Side-chain recognition between a nanobody and a Vibrio DUF3069 protein

The target was a DUF3069 domain-containing protein from Vibrio, possibly a single domain of it. Its site was a helical surface that mixed nonpolar patches with acidic and basic side chains. All structures and binding outcomes described here were computed, not measured.

Target sequence: MSDNQITLTIDDASPELKQVIVFDEVPEGMHDMLVSIHHASMASVQQAWDQLPKSAQNVVDNFEQFHALVTVGQGFAGVQLLEEFDSMPQTQNLTDEQKEASRASMLNDVLERCVKDMVKQVKKARRDPILKSEFVEVFKR

Starting nanobody: EVQLVESGGGLVQAGGSLRLSCVASGIFIFFTRMAWYRQPPGNERDWVATIGFIRTYYADSVKGRFTVSRDNAKNTLYLQMNSLEPEDTATYYCWDGSDDIWGQGTLVTVSS

The two are predicted to dock like this:
Amino acid sequence: MSDNQITLTIDDASPELKQVIVFDEVPEGMHDMLVSIHHASMASVQQAWDQLPKSAQNVVDNFEQFHALVTVGQGFAGVQLLEEFDSMPQTQNLTDEQKEASRASMLNDVLERCVKDMVKQVKKARRDPILKSEFVEVFKR
Amino acid sequence: EVQLVESGGGLVQAGGSLRLSCVASGIFIFFTRMAWYRQPPGNERDWVATIGFIRTYYADSVKGRFTVSRDNAKNTLYLQMNSLEPEDTATYYCWDGSDDIWGQGTLVTVSS
């Protein structure tokens, strides 16, 4: 294990990420992965947020809420893919470095789709008061 | 490509229970409002239930008997149907509210 590796746990999670974890009843086994992908995805999700028109940004309270929703979606979308990758005979011969590179690539592909989907939803919510109110309510409970 | 595949339909006696599943691919259901509709033989497609981020919504005819839910890790939408009545006989469809995509349906027949 490299000296450069950072291990993040639920104690490192932002308040917004914790709120979505609780709201969606995210299984405990996913919590540390969510913190790790949240940390790793900040720059790319920030870039997507900054490219949104102000009217779409106003659908949620702030970037932190947007990022938390993207992160939990990424975790749910990626969990089965990662489990399948880890259990395949073909992957058992890879080095730890090759496995980590492949897992990171898969999670990044999932992240790109999740960002695209979340952008679509916040843009739609500008014209959908029910959907808009549901985004707000995720964080007020 | 977005696909929704319903399953779990079948023949059940009145008063019985059945759980329908809708497996989604090409989308992540976490981000979208999903719904169940049903089409009784020879009739129009009727709304049954909707699931959003926070809330679930039900047609009056199914309130208290049906429960919509989802398993985000499996990308699957469910409809738990209890206390089934012959008038619940229909082909049940799941619907992706973001892309306006429908599944191909699963037939539920409730016998008296």
């Amino acid at each position: 294990m490299s000296d450069n590796q950072i291990t993040l746990t639920i104690d490192d999670a932002s308040p917004e990420l914790k709120q979505v974890i609780v709201f969606d009843e995210v299984p405990e086994g996913m919590h540390d992965m969510l913190v790790s992908i949240h940390h790793a995805s900040m720059a790319s999700v920030q870039q997507a947020w900054d490219q949104l028109p102000k009217s779409a940004q106003n659908v949620v309270d702030n970037f932190e809420q947007f990022h938390a929703l993207v992160t939990v979606g990424q975790g749910f979308a990626g969990v089965q893919l990662l489990e399948e990758f880890d259990s395949m005979p073909q992957t058992q011969n890879l080095t730890d470095e090759q496995k980590e590179a492949s897992r990171a690539s898969m999670l990044n592909d999932v992240l790109e789709r999740c960002v695209k989907d979340m952008v679509k939803q916040v843009k739609k919510a500008r014209r959908d008061p029910i959907l808009k109110s549901e985004f707000v309510e995720v964080f007020k409970r | 490509e977005v696909q929704l595949v319903e399953s779990g339909g079948g023949l059940v006696q009145a008063g019985g229970s059945l759980r329908l599943s809708c497996v989604a691919s090409g989308i992540f259901i976490f981000f979208t409002r999903m719904a169940w509709y049903r089409q009784p033989p020879g009739n129009e497609r009727d709304w049954v239930a909707t699931i959003g981020f926070i809330r679930t919504y039900y047609a009056d005819s199914v309130k208290g008997r049906f429960t919509v839910s989802r398993d985000n890790a499996k990308n699957t939408l469910y409809l738990q149907m209890n206390s089934l009545e012959p008038e619940d006989t229909a082909t049940y469809y799941c619907w992706d509210g973001s892309d306006d995509i429908w599944g191909q349906g699963t037939l539920v027949t409730v016998s008296s």

Numbering runs sequentially along each chain and follows no antibody scheme. In each round, a script made replacements in the reference, the best binder so far.

1. The first replacement was F31T in CDR1, where the phenylalanine lay against target V70, G73, C114, D117 and M118. The predicted outcome was a large loss of affinity, and the reference stood. No reliable pose emerged, but threonine was probably too small and polar to cover this mostly nonpolar patch.

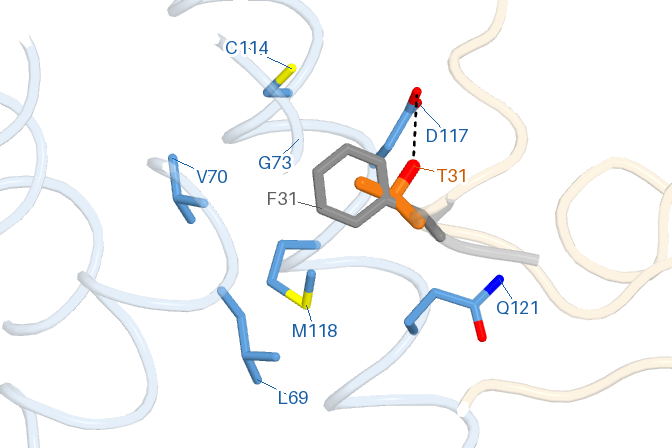
F31T is shown with the old side chain gray, the new one orange, and target residues, including V70, C114 and M118, blue. Throughout, dashed lines are the polar contacts of just the one model drawn; the text counts only contacts that most of the models share.

2. F31L, T32I and R33Y came together. Binder F31 covered the same patch, T32 grazed target Q121, and R33 formed a salt bridge with target D128. The mutant was expected to bind far less avidly than the reference and was dropped. It could not be placed with confidence, and the cost of losing the ring could not be separated from that of the other changes.

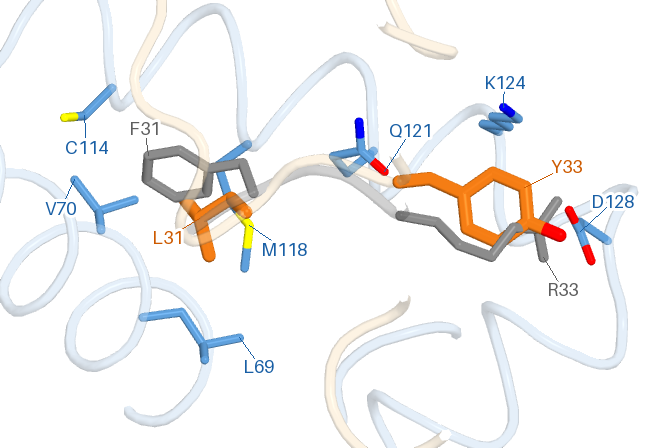
F31L and R33Y are shown with target V70, C114, M118, K124 and D128.

3. F30L replaced a CDR1 ring that rested on target D24, V72, G73 and F76. The modelled interface was much less stable, so F30 stayed. No dependable pose was found; leucine may have fitted poorly where a flat ring had met the helix.

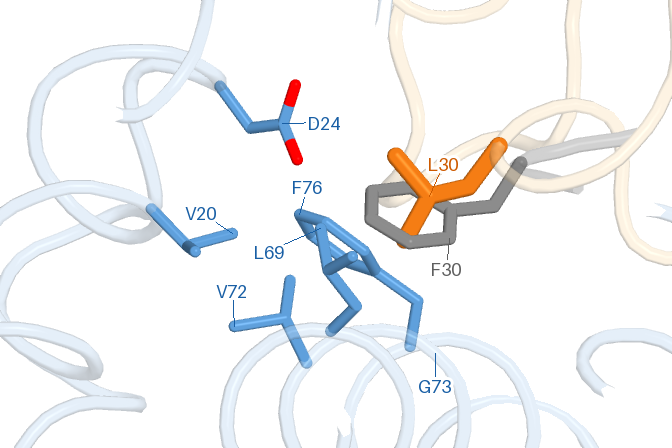
F30L is shown with target D24, V72, G73 and F76.

4. I54V shortened a CDR2 side chain that touched target F23, E134, E137 and V138. Predicted affinity rose, and the variant became the reference. Valine kept these partners except V138 and added a backbone hydrogen bond to E134, while binder F53 exchanged target L131 for L69 and V138. The smaller residue may have let the loop settle more closely.

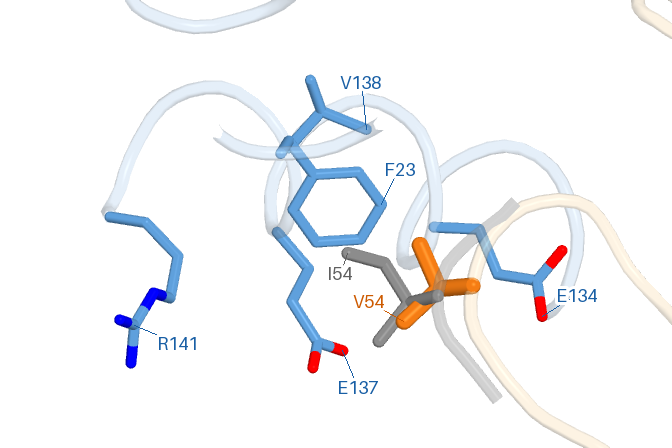
I54V is shown with target F23, E134, E137 and V138.

5. F31P removed the ring that covered target V70, G73, C114, D117 and M118, at a position whose backbone now also bonded to target Q121. The variant was predicted to be strongly affinity-lowering and was discarded. Proline touched only M118, and binder R55 lost a hydrogen bond to target S133. In this background, apparently nothing made up for the lost packing.

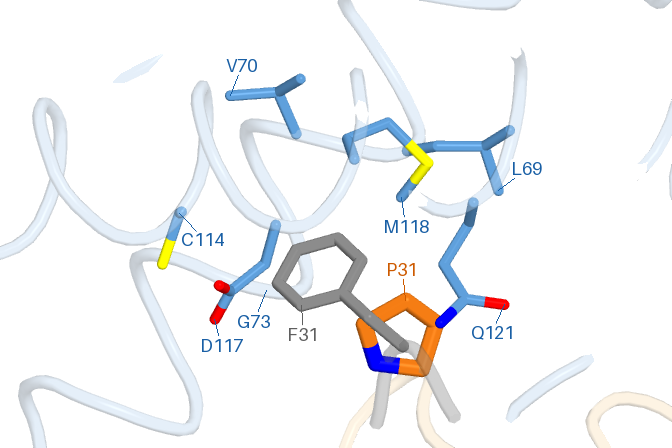
F31P is shown with target V70, C114, M118 and Q121.

6. F31P was combined with T32I and V54I. Binder F31 held its nonpolar patch, T32 brushed target Q121, and V54 met target F23, E134 and E137. The prediction was a large loss of affinity, leaving the reference unchanged. No trustworthy pose explained it, although the result agreed with rounds 4 and 5.

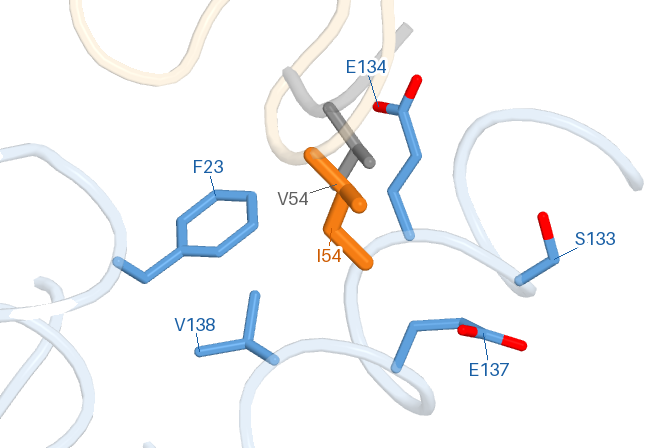
V54I is shown with target F23, E134, E137 and V138.

7. T32R and R33V altered the CDR1 residues that grazed target Q121 and paired with target D128, respectively. The mutant was expected to bind more avidly, and both replacements were carried forward. Binder R32 formed a salt bridge with target D117, and V33 lay against target I130 and L131, although binder G26 lost its backbone bond to target R113. Each new side chain seemed suited to its neighbours, but neither was tested alone.

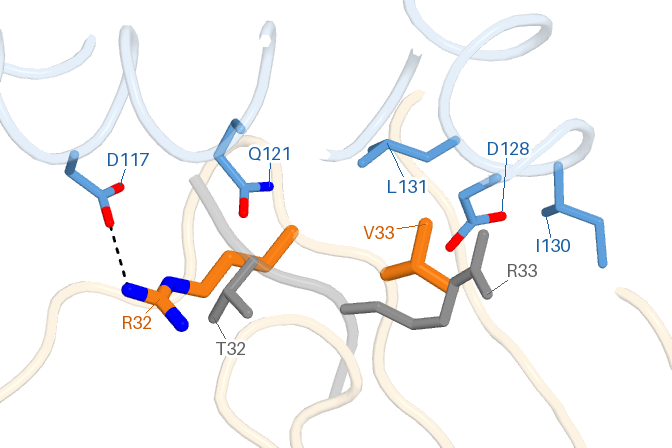
T32R and R33V are shown with target D117, Q121, D128, I130 and L131.

8. R55V and Y57N changed CDR2, where R55 lay along target E137 and bonded through its backbone to target E134, which also hydrogen-bonded with binder Y57. The modelled interface was less stable, and the pair was dropped. V55 merely rested on E134, and N57 found no lasting partner. The loss of hydrogen bonds to that glutamate was a likely cause.

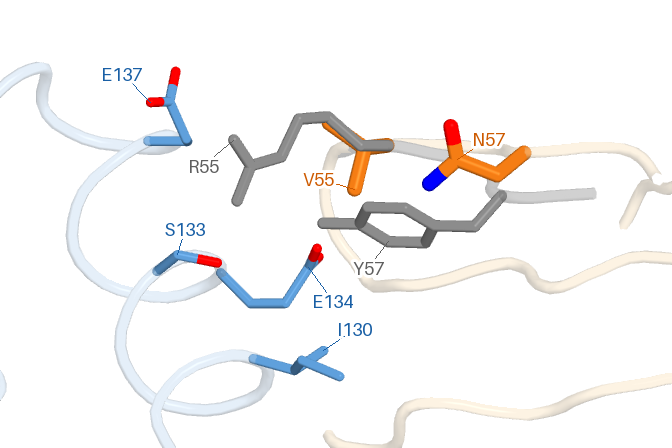
R55V and Y57N are shown with target I130, S133, E134 and E137.

9. F30S removed a ring that by now touched target G73, F76, A77 and C114. Predicted affinity held roughly steady, and the reference kept F30. Serine only skimmed the surface, but binder F31 reached target V20 and framework N72 bonded to target D24, perhaps in compensation. Set beside round 3, this suggested that the need for the ring depended on the surrounding loop or on what replaced it.

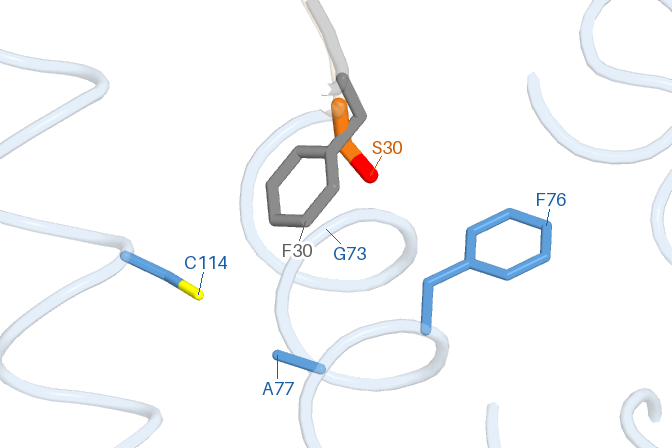
F30S is shown with target G73, F76, A77 and C114.

10. F31P, R55H and Y57R were made together. Binder F31 then contacted target L69, M118 and Q121, R55 engaged target E134 and E137, and Y57 bonded to E134. The variant was predicted to be affinity-enhancing and became the reference. H55 lay against target S133, E134 and E137, keeping the backbone bond to E134 and adding a further hydrogen bond to it. P31 touched M118 and Q121, while R57 only grazed target I130 and S133. Proline may have become tolerable because binder R32 and V33 now secured CDR1, or because H55 offset its cost; no single replacement could be credited.

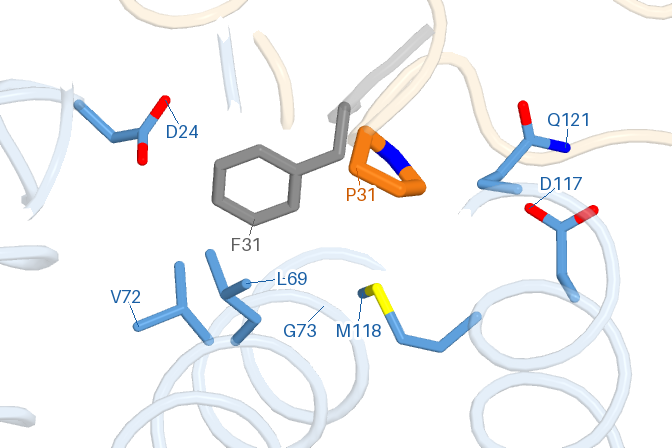
F31P is shown with target L69, D117, M118 and Q121.

11. R32V and H55R came next. Binder R32 paired with target D117, albeit near the like charge of target K120, and H55 engaged target S133, E134 and E137. The predicted outcome was a large loss of affinity, and neither was kept. The variant had no reliable pose. Since arginine had served at position 55 before, the missing salt bridge was a plausible cause, though histidine may also have mattered more once P31 was present.

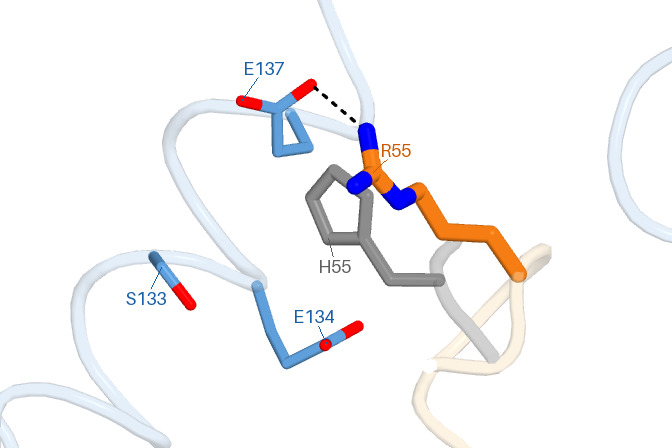
H55R is shown with target S133, E134 and E137.

12. F53H in CDR2 accompanied S98D and D99E in CDR3. F53 lay among target L69, E134, F135 and V138, S98 bonded to target Q121 and touched K124, and D99 paired with target K120. The mutant was expected to bind less avidly and was set aside. H53 gained a hydrogen bond to target D24 but left L69 and F135, D98 lost the bond to Q121, and E99 kept the salt bridge. The new polar contacts apparently did not repay these losses.

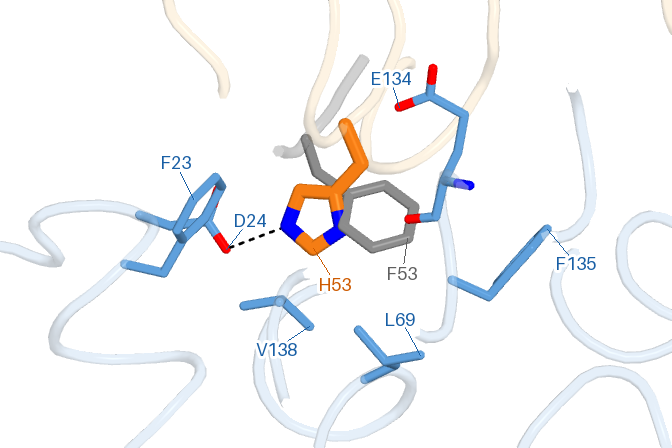
F53H is shown with target D24, L69, E134, F135 and V138.

13. F28E, G52N and D99Y spanned all three loops. Binder F28 rested on target A77, R113 and C114, G52 brushed target E134, and D99 paired with target K120. The modelled interface was less stable, and the reference stood. The binder took a different pose, with N52 hydrogen-bonded to E134 but E28 and Y99 scarcely reaching the target. Losing the ring and the salt bridge probably outweighed the gain, though the shift blurred the interpretation.

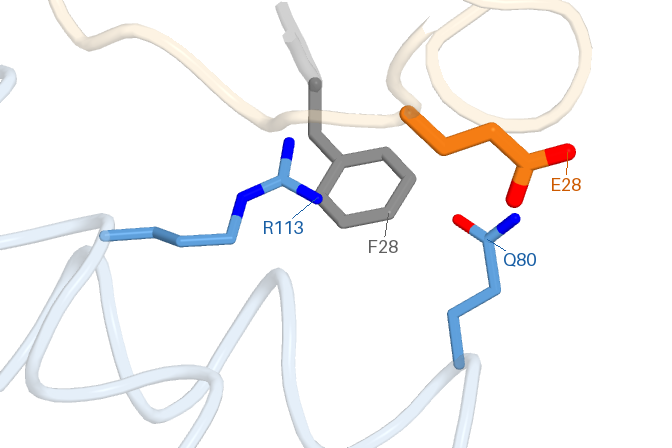
F28E is shown with target Q80 and R113, the old binder laid onto the new pose.

14. P31R and G97L replaced a proline that touched target M118 and Q121 and a CDR3 glycine that grazed target K124. Predicted affinity fell sharply, and both were discarded. Yet R31 formed a salt bridge with target D24, and L97 lay against target K124, D128 and L131. Binder F30 and F53 lost their hold on target L69, which R31 now touched, but the contacts did not explain so large a fall.

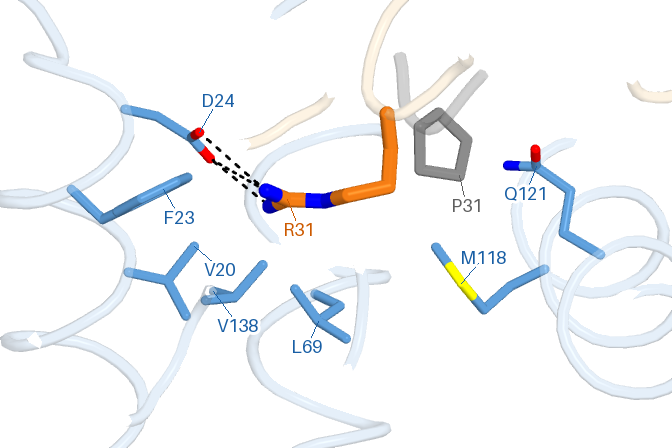
P31R is shown with target D24, L69, M118 and Q121.

15. H55G removed the side chain that lay against target S133, E134 and E137. The variant was predicted to be strongly affinity-lowering, so H55 stayed. Glycine only brushed target F23 and E134, the position's hydrogen bonds disappeared, and CDR1 contacts shifted. Histidine probably helped to seat the binder, and glycine may also have loosened the loop.

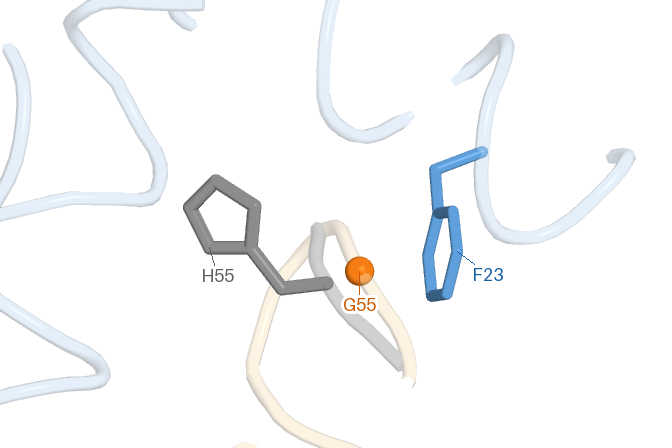
H55G is shown with target F23, the old binder laid onto the new pose.

The best design was that of round 10, which carried F31P, T32R, R33V, I54V, R55H and Y57R. Its interface was modelled with confidence, and its predicted binding was far better than that of the start.

Final nanobody: EVQLVESGGGLVQAGGSLRLSCVASGIFIFPRVMAWYRQPPGNERDWVATIGFVHTRYADSVKGRFTVSRDNAKNTLYLQMNSLEPEDTATYYCWDGSDDIWGQGTLVTVSS

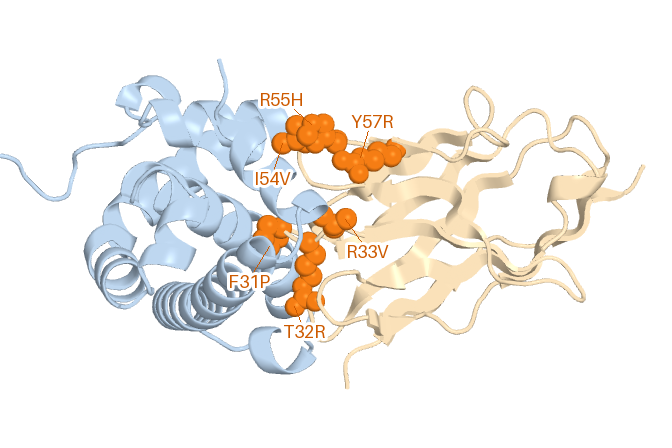
The final complex is shown with the target pale blue, the binder pale orange, and side chains that differ from the start as orange spheres.

Overall, the predictions favored nonpolar packing supported by well-placed polar partners. In CDR2, this meant F53 against target L69, F135 and V138, a compact V54 beside target F23, and H55 hydrogen-bonded to target E134. In CDR1, the favored arrangement set F28 on target A77 and C114, a positive R32 at target D117, and a nonpolar V33 on target I130 and L131. Binder F30 covered target G73 and F76, although serine matched it in one background. In CDR3, polar S98 and acidic D99 met target Q121 and K120, respectively. Many of these preferences rested on combined replacements.

The predictions disfavored glycine at binder position 55, as well as combinations that put polar residues at 28 or 53, removed R32, or introduced R31 with L97. Position 31 depended most clearly on context: its phenylalanine was costly to remove early, and proline was favored only alongside changes in both CDR1 and CDR2.